# A nanobody against YgiN, variant by variant

A binder for this site on YgiN, a quinol monooxygenase from Actinomycetota, has to cover greasy and charged surface at once. The target's strands present M1, M55, L84 and M86 alongside acidic E83, and a neighboring loop supplies P81 and P82. Its helices mix nonpolar P58, L61 and F67 with charged E59, R62, R71 and D75. All structures and outcomes here are computed by a model, and none has been measured.

Target sequence: MHVMIRSKVGAEHVERSLELLREVYAELDRVRPERLRYASYQLDDKVTFVAFAEMDGPEVLRPLEAFQRYRAALDEFCEDPPELTMLDEVGSYGFR

Starting nanobody: DVQLVESGGGLVQPGGSLRLSCAASESISGSHLMAWYRQGPGEQRELVAVISGNGIPSYADSVKGRFTISRDNAKNMVYLLMSNLRPEDTAVYYCNRLFGGPWGQGTQVTVSS

In silico complex, binder last:
Amino acid sequence: MHVMIRSKVGAEHVERSLELLREVYAELDRVRPERLRYASYQLDDKVTFVAFAEMDGPEVLRPLEAFQRYRAALDEFCEDPPELTMLDEVGSYGFR
Amino acid sequence: DVQLVESGGGLVQPGGSLRLSCAASESISGSHLMAWYRQGPGEQRELVAVISGNGIPSYADSVKGRFTISRDNAKNMVYLLMSNLRPEDTAVYYCNRLFGGPWGQGTQVTVSS
């Protein structure tokens, strides 16, 4: 399945959000879960983050402790609720 | 974390409708993304629908136009209204926070003539 998650954090939470994301990617580099592709982007406004994930099912992310800490922090950091959009892949090229 | 109890499943004919309910043990108003999942026979659990804390939904293509997710934060409830059911919708349905929490027992939906 393919999803996009858009999150907008309060400006005072940007540095902490980046710290938590670095921990997520350190966990991913160590655990190397199979059949997961995950990418995160910060927009020009510095407060909006967009993530794309491809995974076989929702269980791939559940056991990732750094991911769960990041997800829980977003519940606190976002004034407006984060949004998830389920995607149909039309194609991809050169994504790692 | 939050305990969730699913209900409202049953046996229904193709083209029929069901409304699933998910009762939370704690307030869900602080939980931004709530979701319904399903697991068909011999299949992995899949995401069916998600709803944000302010009521914005997103759906898997297989259920768009047929299923409606909703939430009632005051009652700590999440709902899935299923219409125009098909045999391929046969599954155990679960609700949960998006990508987290323990699974409940689920509620069985069987679509058969």

Numbering runs sequentially along each chain rather than following an antibody scheme. Mutations are always in the nanobody, and each variant is built on the best design so far.

At the start, the binder's CDR1 and CDR2 loops lie along target P81 to M86, with CDR1 also reaching D75. In CDR3, F99 nestles among target M1, M55, P58, L61 and F67. The framework joins in, with R45 and W103 meeting target E59.

## 1. L98S

L98S leaves the ranking essentially unchanged and is not kept. The CDR3 leucine rests against target L84, which serine only grazes. Meanwhile binder L33 picks up target E83 and L84, and binder R97 forms a salt bridge with target D75, perhaps offsetting the loss.

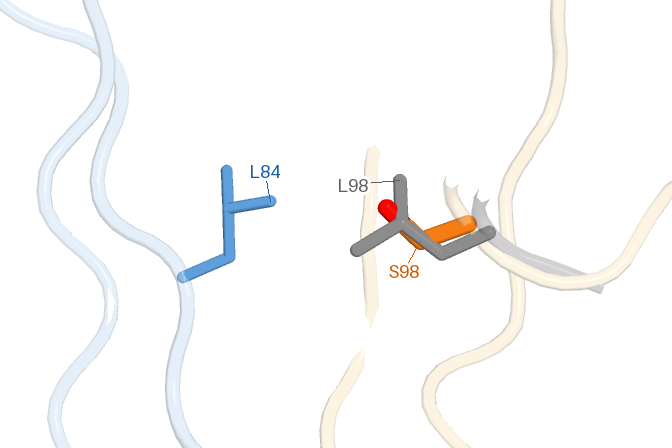
L98S beside target L84, with the old side chain gray, the new one orange and target residues blue. Here and below, any dashes link polar atoms that lie close in one sampled model; a bond that most other predictions lack is treated as absent in the text.

## 2. R97I

R97I outperforms the starting design in silico and becomes the best design so far. This CDR3 arginine sits near target R71, positive against positive. Isoleucine hardly contacts R71, so relief of repulsion is the likely benefit. Binder L33 also gains contact with target E83.

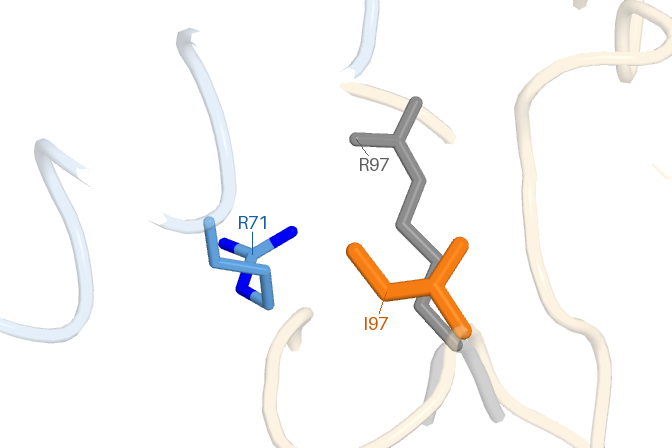
R97I near target R71.

## 3. G100Y

With G100Y, the design ranks lower. Tyrosine preserves this CDR3 position's backbone hydrogen bond to target R62 and adds contact with R71, but binder F99 loses target L84. The loop may depend on glycine's small size or backbone freedom.

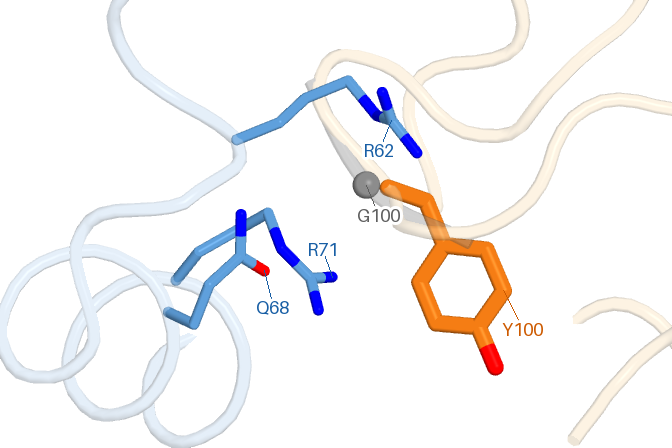
G100Y with target R62, Q68 and R71.

## 4. N54M

N54M is predicted to bind worse. Both side chains lie against target P81 from CDR2, so the greasier methionine finds no new partner. Nearby, binder I56 loses target E83, which may account for the decline.

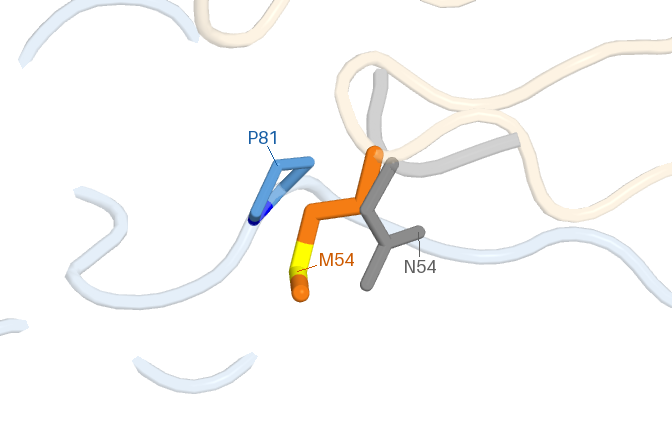
N54M next to target P81.

## 5. G30V, S31K, V50L and I56K

Together, G30V, S31K, V50L and I56K rank far lower. The model cannot place this variant reliably, so its contacts are unknown. Beforehand, in CDR1, G30 skims target P81 and S31 hydrogen-bonds to the backbone of target D75. In CDR2, V50 and I56 meet target L84 and E83. Every replacement is larger, so crowding is plausible, but no single mutation can be blamed.

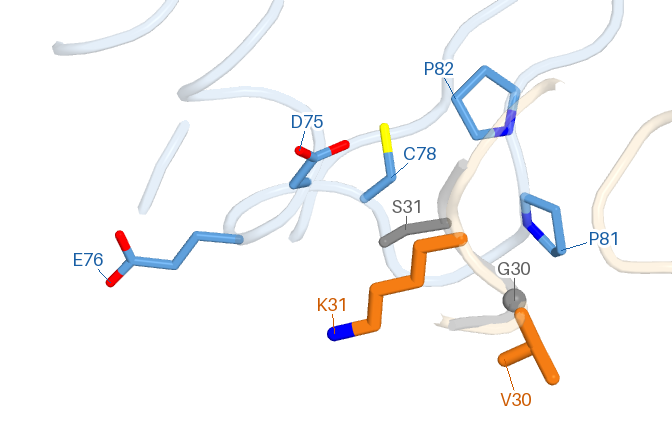
S31K and G30V overlaid on the earlier design's pose, with target D75, E76, C78, P81 and P82.

## 6. L33Y

L33Y underperforms by a wide margin in silico. The CDR1 leucine touches target P82 and E83, while tyrosine also reaches L84 and hydrogen-bonds to the backbone along that stretch. Other hydrogen bonds appear too. However, binder V50 loses target L84, binder N54 loses target P81, and the salt bridge from binder R45 to target E59 breaks. The ring seems to win its contacts by displacing the surrounding interface.

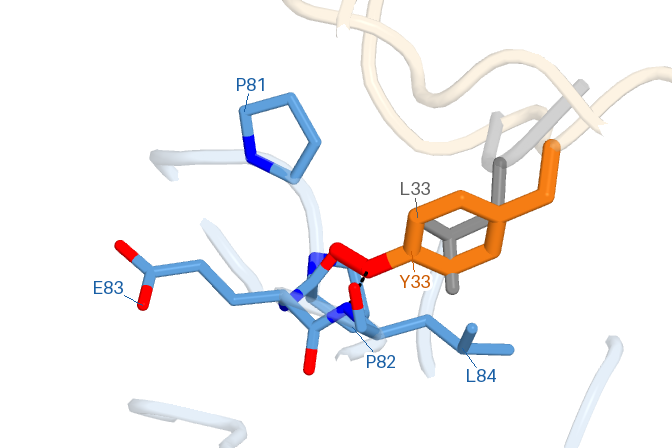
L33Y against target P81, P82, E83 and L84.

## 7. S52H and I56D

The CDR2 pair S52H and I56D is predicted to bind far worse. Histidine engages the target more than serine does, bonding to the P82 backbone and touching E83 and L84. Aspartate gives up isoleucine's contact with target E83, plausibly because both are acidic. Binder L33, V50 and N54 also lose contacts, and either bulk or charge could be responsible.

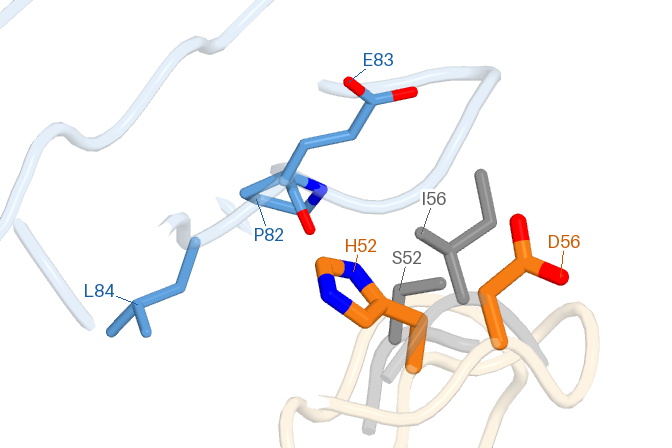
S52H and I56D with target P82, E83 and L84.

## 8. F99L

F99L lowers the ranking. Leucine keeps target L61, F67 and the backbone bond to Q68, and adds R71, but lets go of M1, M55, P58 and L84. Binder G100 and W103 also lose target R62. Leucine apparently covers less of the nonpolar patch without enough in return.

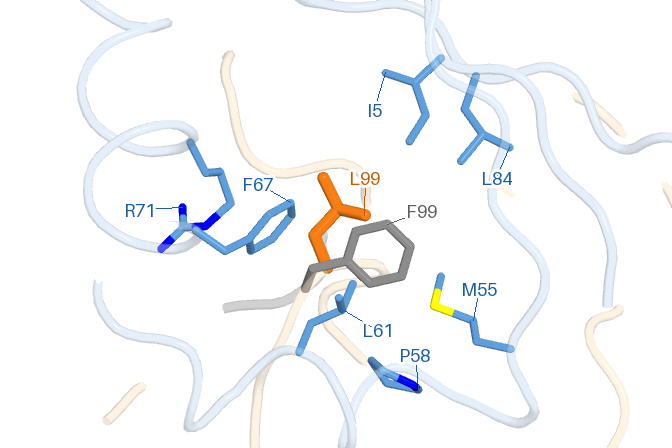
F99L among target I5, M55, P58, L61, F67, R71 and L84.

## 9. S52K, I56L, S58P and G100K

Combining S52K, I56L, S58P and G100K gives a far lower ranking. No trustworthy pose emerges. Previously, binder S52 and I56 sit by target E83, binder S58 hydrogen-bonds to the target M86 backbone, and binder G100 bonds to target R62. Proline cannot donate a hydrogen bond, and lysine at 100 could face target arginines. Both are possible causes, but neither is tested alone.

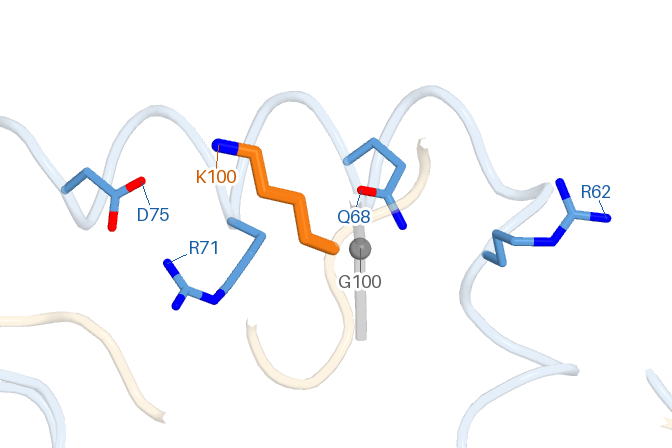
G100K with target R62, Q68, R71 and D75.

## 10. G101D

G101D underperforms in silico. In CDR3, aspartate trades glycine's backbone hydrogen bond to target R62 for a salt bridge with it. Yet binder F99 loses target L84 and binder W103 no longer leans on target E59. The charge pair apparently does not repay the disturbed packing.

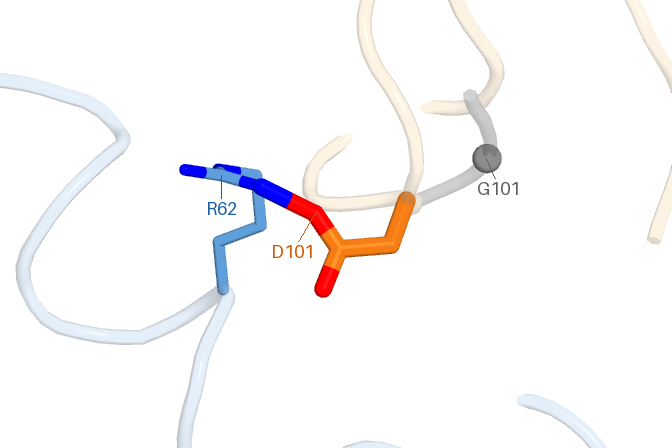
G101D beside target R62.

## 11. G53D and L98I

G53D with L98I ranks about level with the best design so far, and neither is kept. Aspartate in CDR2 makes fuller contact with target P81, while isoleucine takes over leucine's contact with target L84. As in variant 1, position 98 looks tolerant.

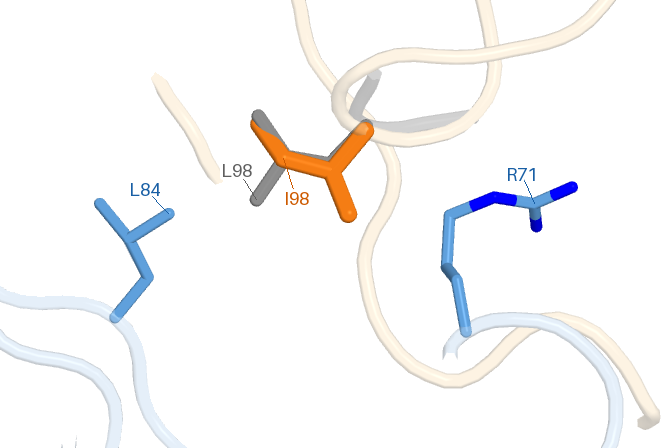
L98I with target R71 and L84.

## 12. G30R and L33I

The CDR1 pair G30R and L33I is predicted to bind better, and both carry forward. Arginine only brushes target E79 and P81, though its charge may suit this acidic loop. Isoleucine keeps target P82 and exchanges E83 for nonpolar L84. Binder S29 and S31 gain hydrogen bonds to target D75, and binder S52 to the target P82 backbone, while binder F99 loses target M1 and L84. CDR1 seems better seated, but the credit cannot be divided.

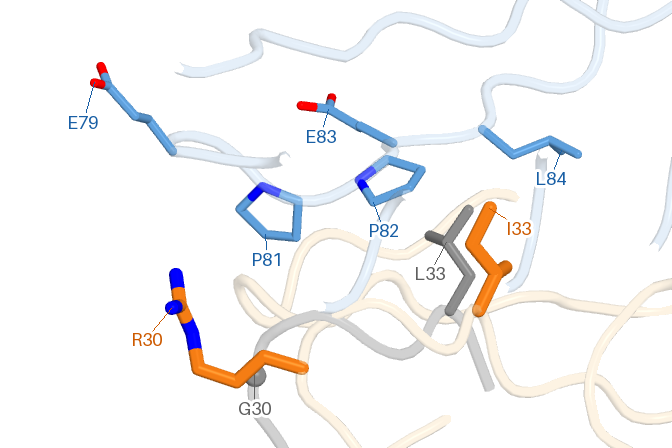
L33I and G30R with target E79, P81, P82, E83 and L84.

## 13. H32A, I56V, L98S and F99H

H32A, I56V, L98S and F99H together rank higher, giving a new best design so far. Position 32 is only lightly in touch with target R71 before and after, and V56 retains target E83. S98 loosens the hold on target L84. H99 leaves target M55, P58 and L61, but keeps F67 and the backbone bond to Q68, and hydrogen-bonds to R71.

Elsewhere, binder D1 forms a salt bridge with target R62, and the binder S31 backbone bonds to target R71 and D75. Binder S52 loses its bonds to the target backbone, and binder V50 loses target M86. Smaller side chains may let the nanobody settle into new polar contacts, though only the combination is shown to help.

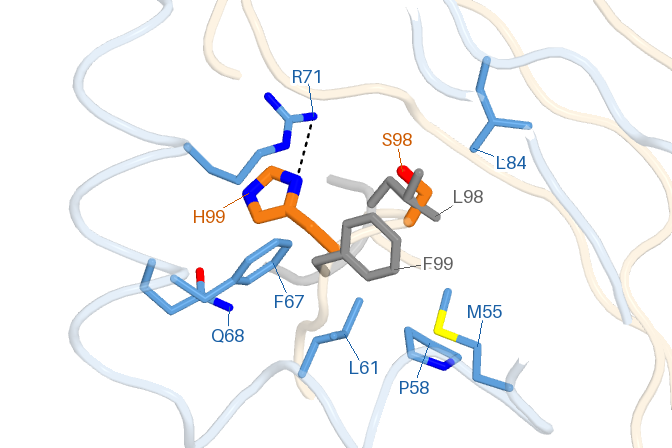
F99H and L98S with target M55, P58, L61, F67, Q68, R71 and L84.

## 14. G100V

G100V is predicted to bind far worse. Glycine now just skims target P58 and R62, and valine just skims Q68. Despite new hydrogen bonds elsewhere, binder D1 and P102 lose target R62, and binder I33 loses target E83. As with tyrosine, a side chain here probably disturbs the shape of CDR3.

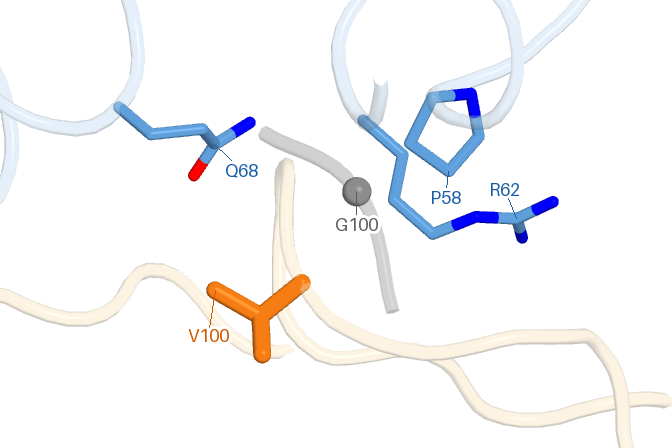
G100V near target P58, R62 and Q68.

## 15. R30V, S31L, H99E and P102Y

The set R30V, S31L, H99E and P102Y underperforms heavily in silico. V30 forfeits the bonds that arginine by now makes to the backbone of target C78 and E79, and L31 drops serine's bonds to target D75. E99 gains a salt bridge with target R71 but leaves F67. Y102 still touches target R62, although binder D1 loses it. Stripping CDR1 of polar anchors is one plausible cause among several.

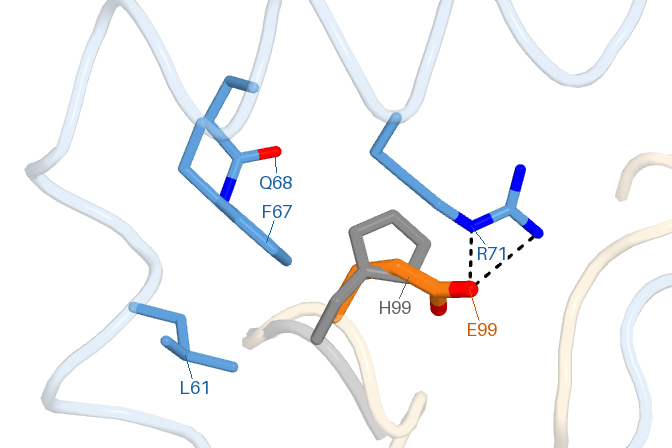
H99E with target L61, F67, Q68 and R71.

## 16. I33L, V56I, S98A and H99F

With I33L, V56I, S98A and H99F, the ranking falls. Positions 33 and 56 keep their target partners, and A98 makes only glancing contact with target R71. F99 regains the broad nonpolar patch but lacks histidine's hydrogen bond to R71. Binder D1, S29 and R30 lose their links to target R62, D75 and C78, respectively. Those polar contacts may matter more here than the recovered packing.

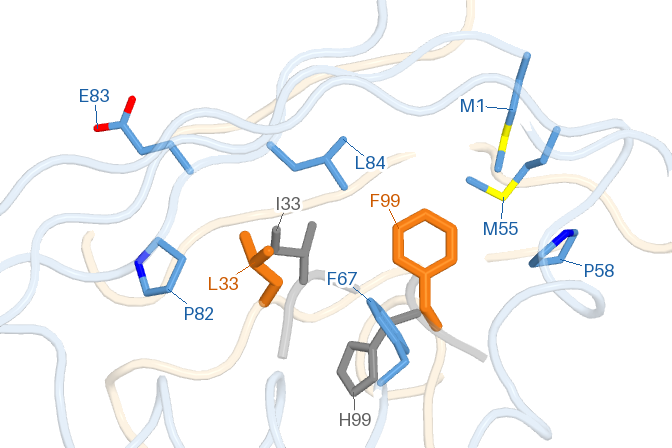
H99F and I33L with target M1, M55, P58, F67, P82, E83 and L84.

## 17. A32D, S52Y, G53F and G101Q

A32D, S52Y, G53F and G101Q jointly rank far lower. The model finds no dependable arrangement for the complex. The original small residues sit by target R71, E83, P81 and R62, respectively. Adding aromatic rings to CDR2 could crowd it, but there are no contacts to confirm this.

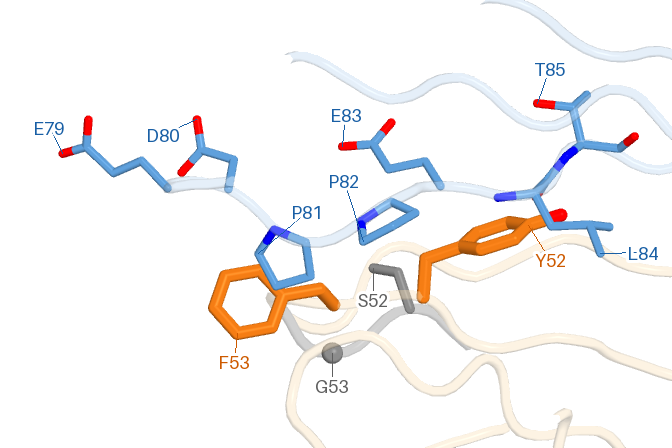
S52Y and G53F overlaid on the earlier design's pose, along target E79 to T85.

## What this target wants

The best design overall is variant 13, carrying G30R, H32A, L33I, I56V, R97I, L98S and F99H. It ranks far above the start, and its interface is predicted with confidence.

Final nanobody: DVQLVESGGGLVQPGGSLRLSCAASESISRSAIMAWYRQGPGEQRELVAVISGNGVPSYADSVKGRFTISRDNAKNMVYLLMSNLRPEDTAVYYCNISHGGPWGQGTQVTVSS

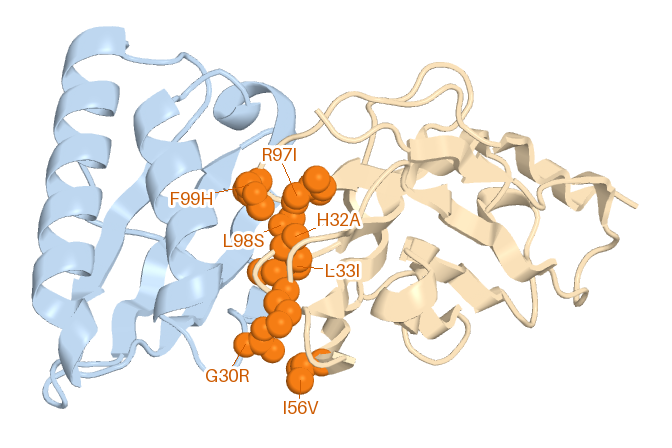
The final complex, with the target pale blue, the binder pale orange and side chains that differ from the start as orange spheres.

The predictions favor a polar CDR1 edge, with binder S29 and S31 bonding to target D75 and binder R30 to the target C78 and E79 backbone. Along target P81 to M86, they favor modest side chains: nonpolar I33, V50 and V56, and polar S52, N54 and S58. Framework L47 covers target M1 and M86, while Y37 and W103 meet target P58.

Facing the helices, the favored binder has an uncharged residue at 97, glycine at 100 and 101, and D1 paired with target R62. Position 99 appears to prefer a ring against target F67, with histidine also bonding to R71 in the final context. Position 98 is more forgiving.

The predictions argue against a positive charge at 97, tyrosine at 33, methionine at 54 and replacing those CDR3 glycines. Less certainly, they discourage bulk at 52, charge at 56 and greasy replacements at 30 and 31. An added hydrogen bond or salt bridge is no guarantee of a better ranking when neighboring contacts give way.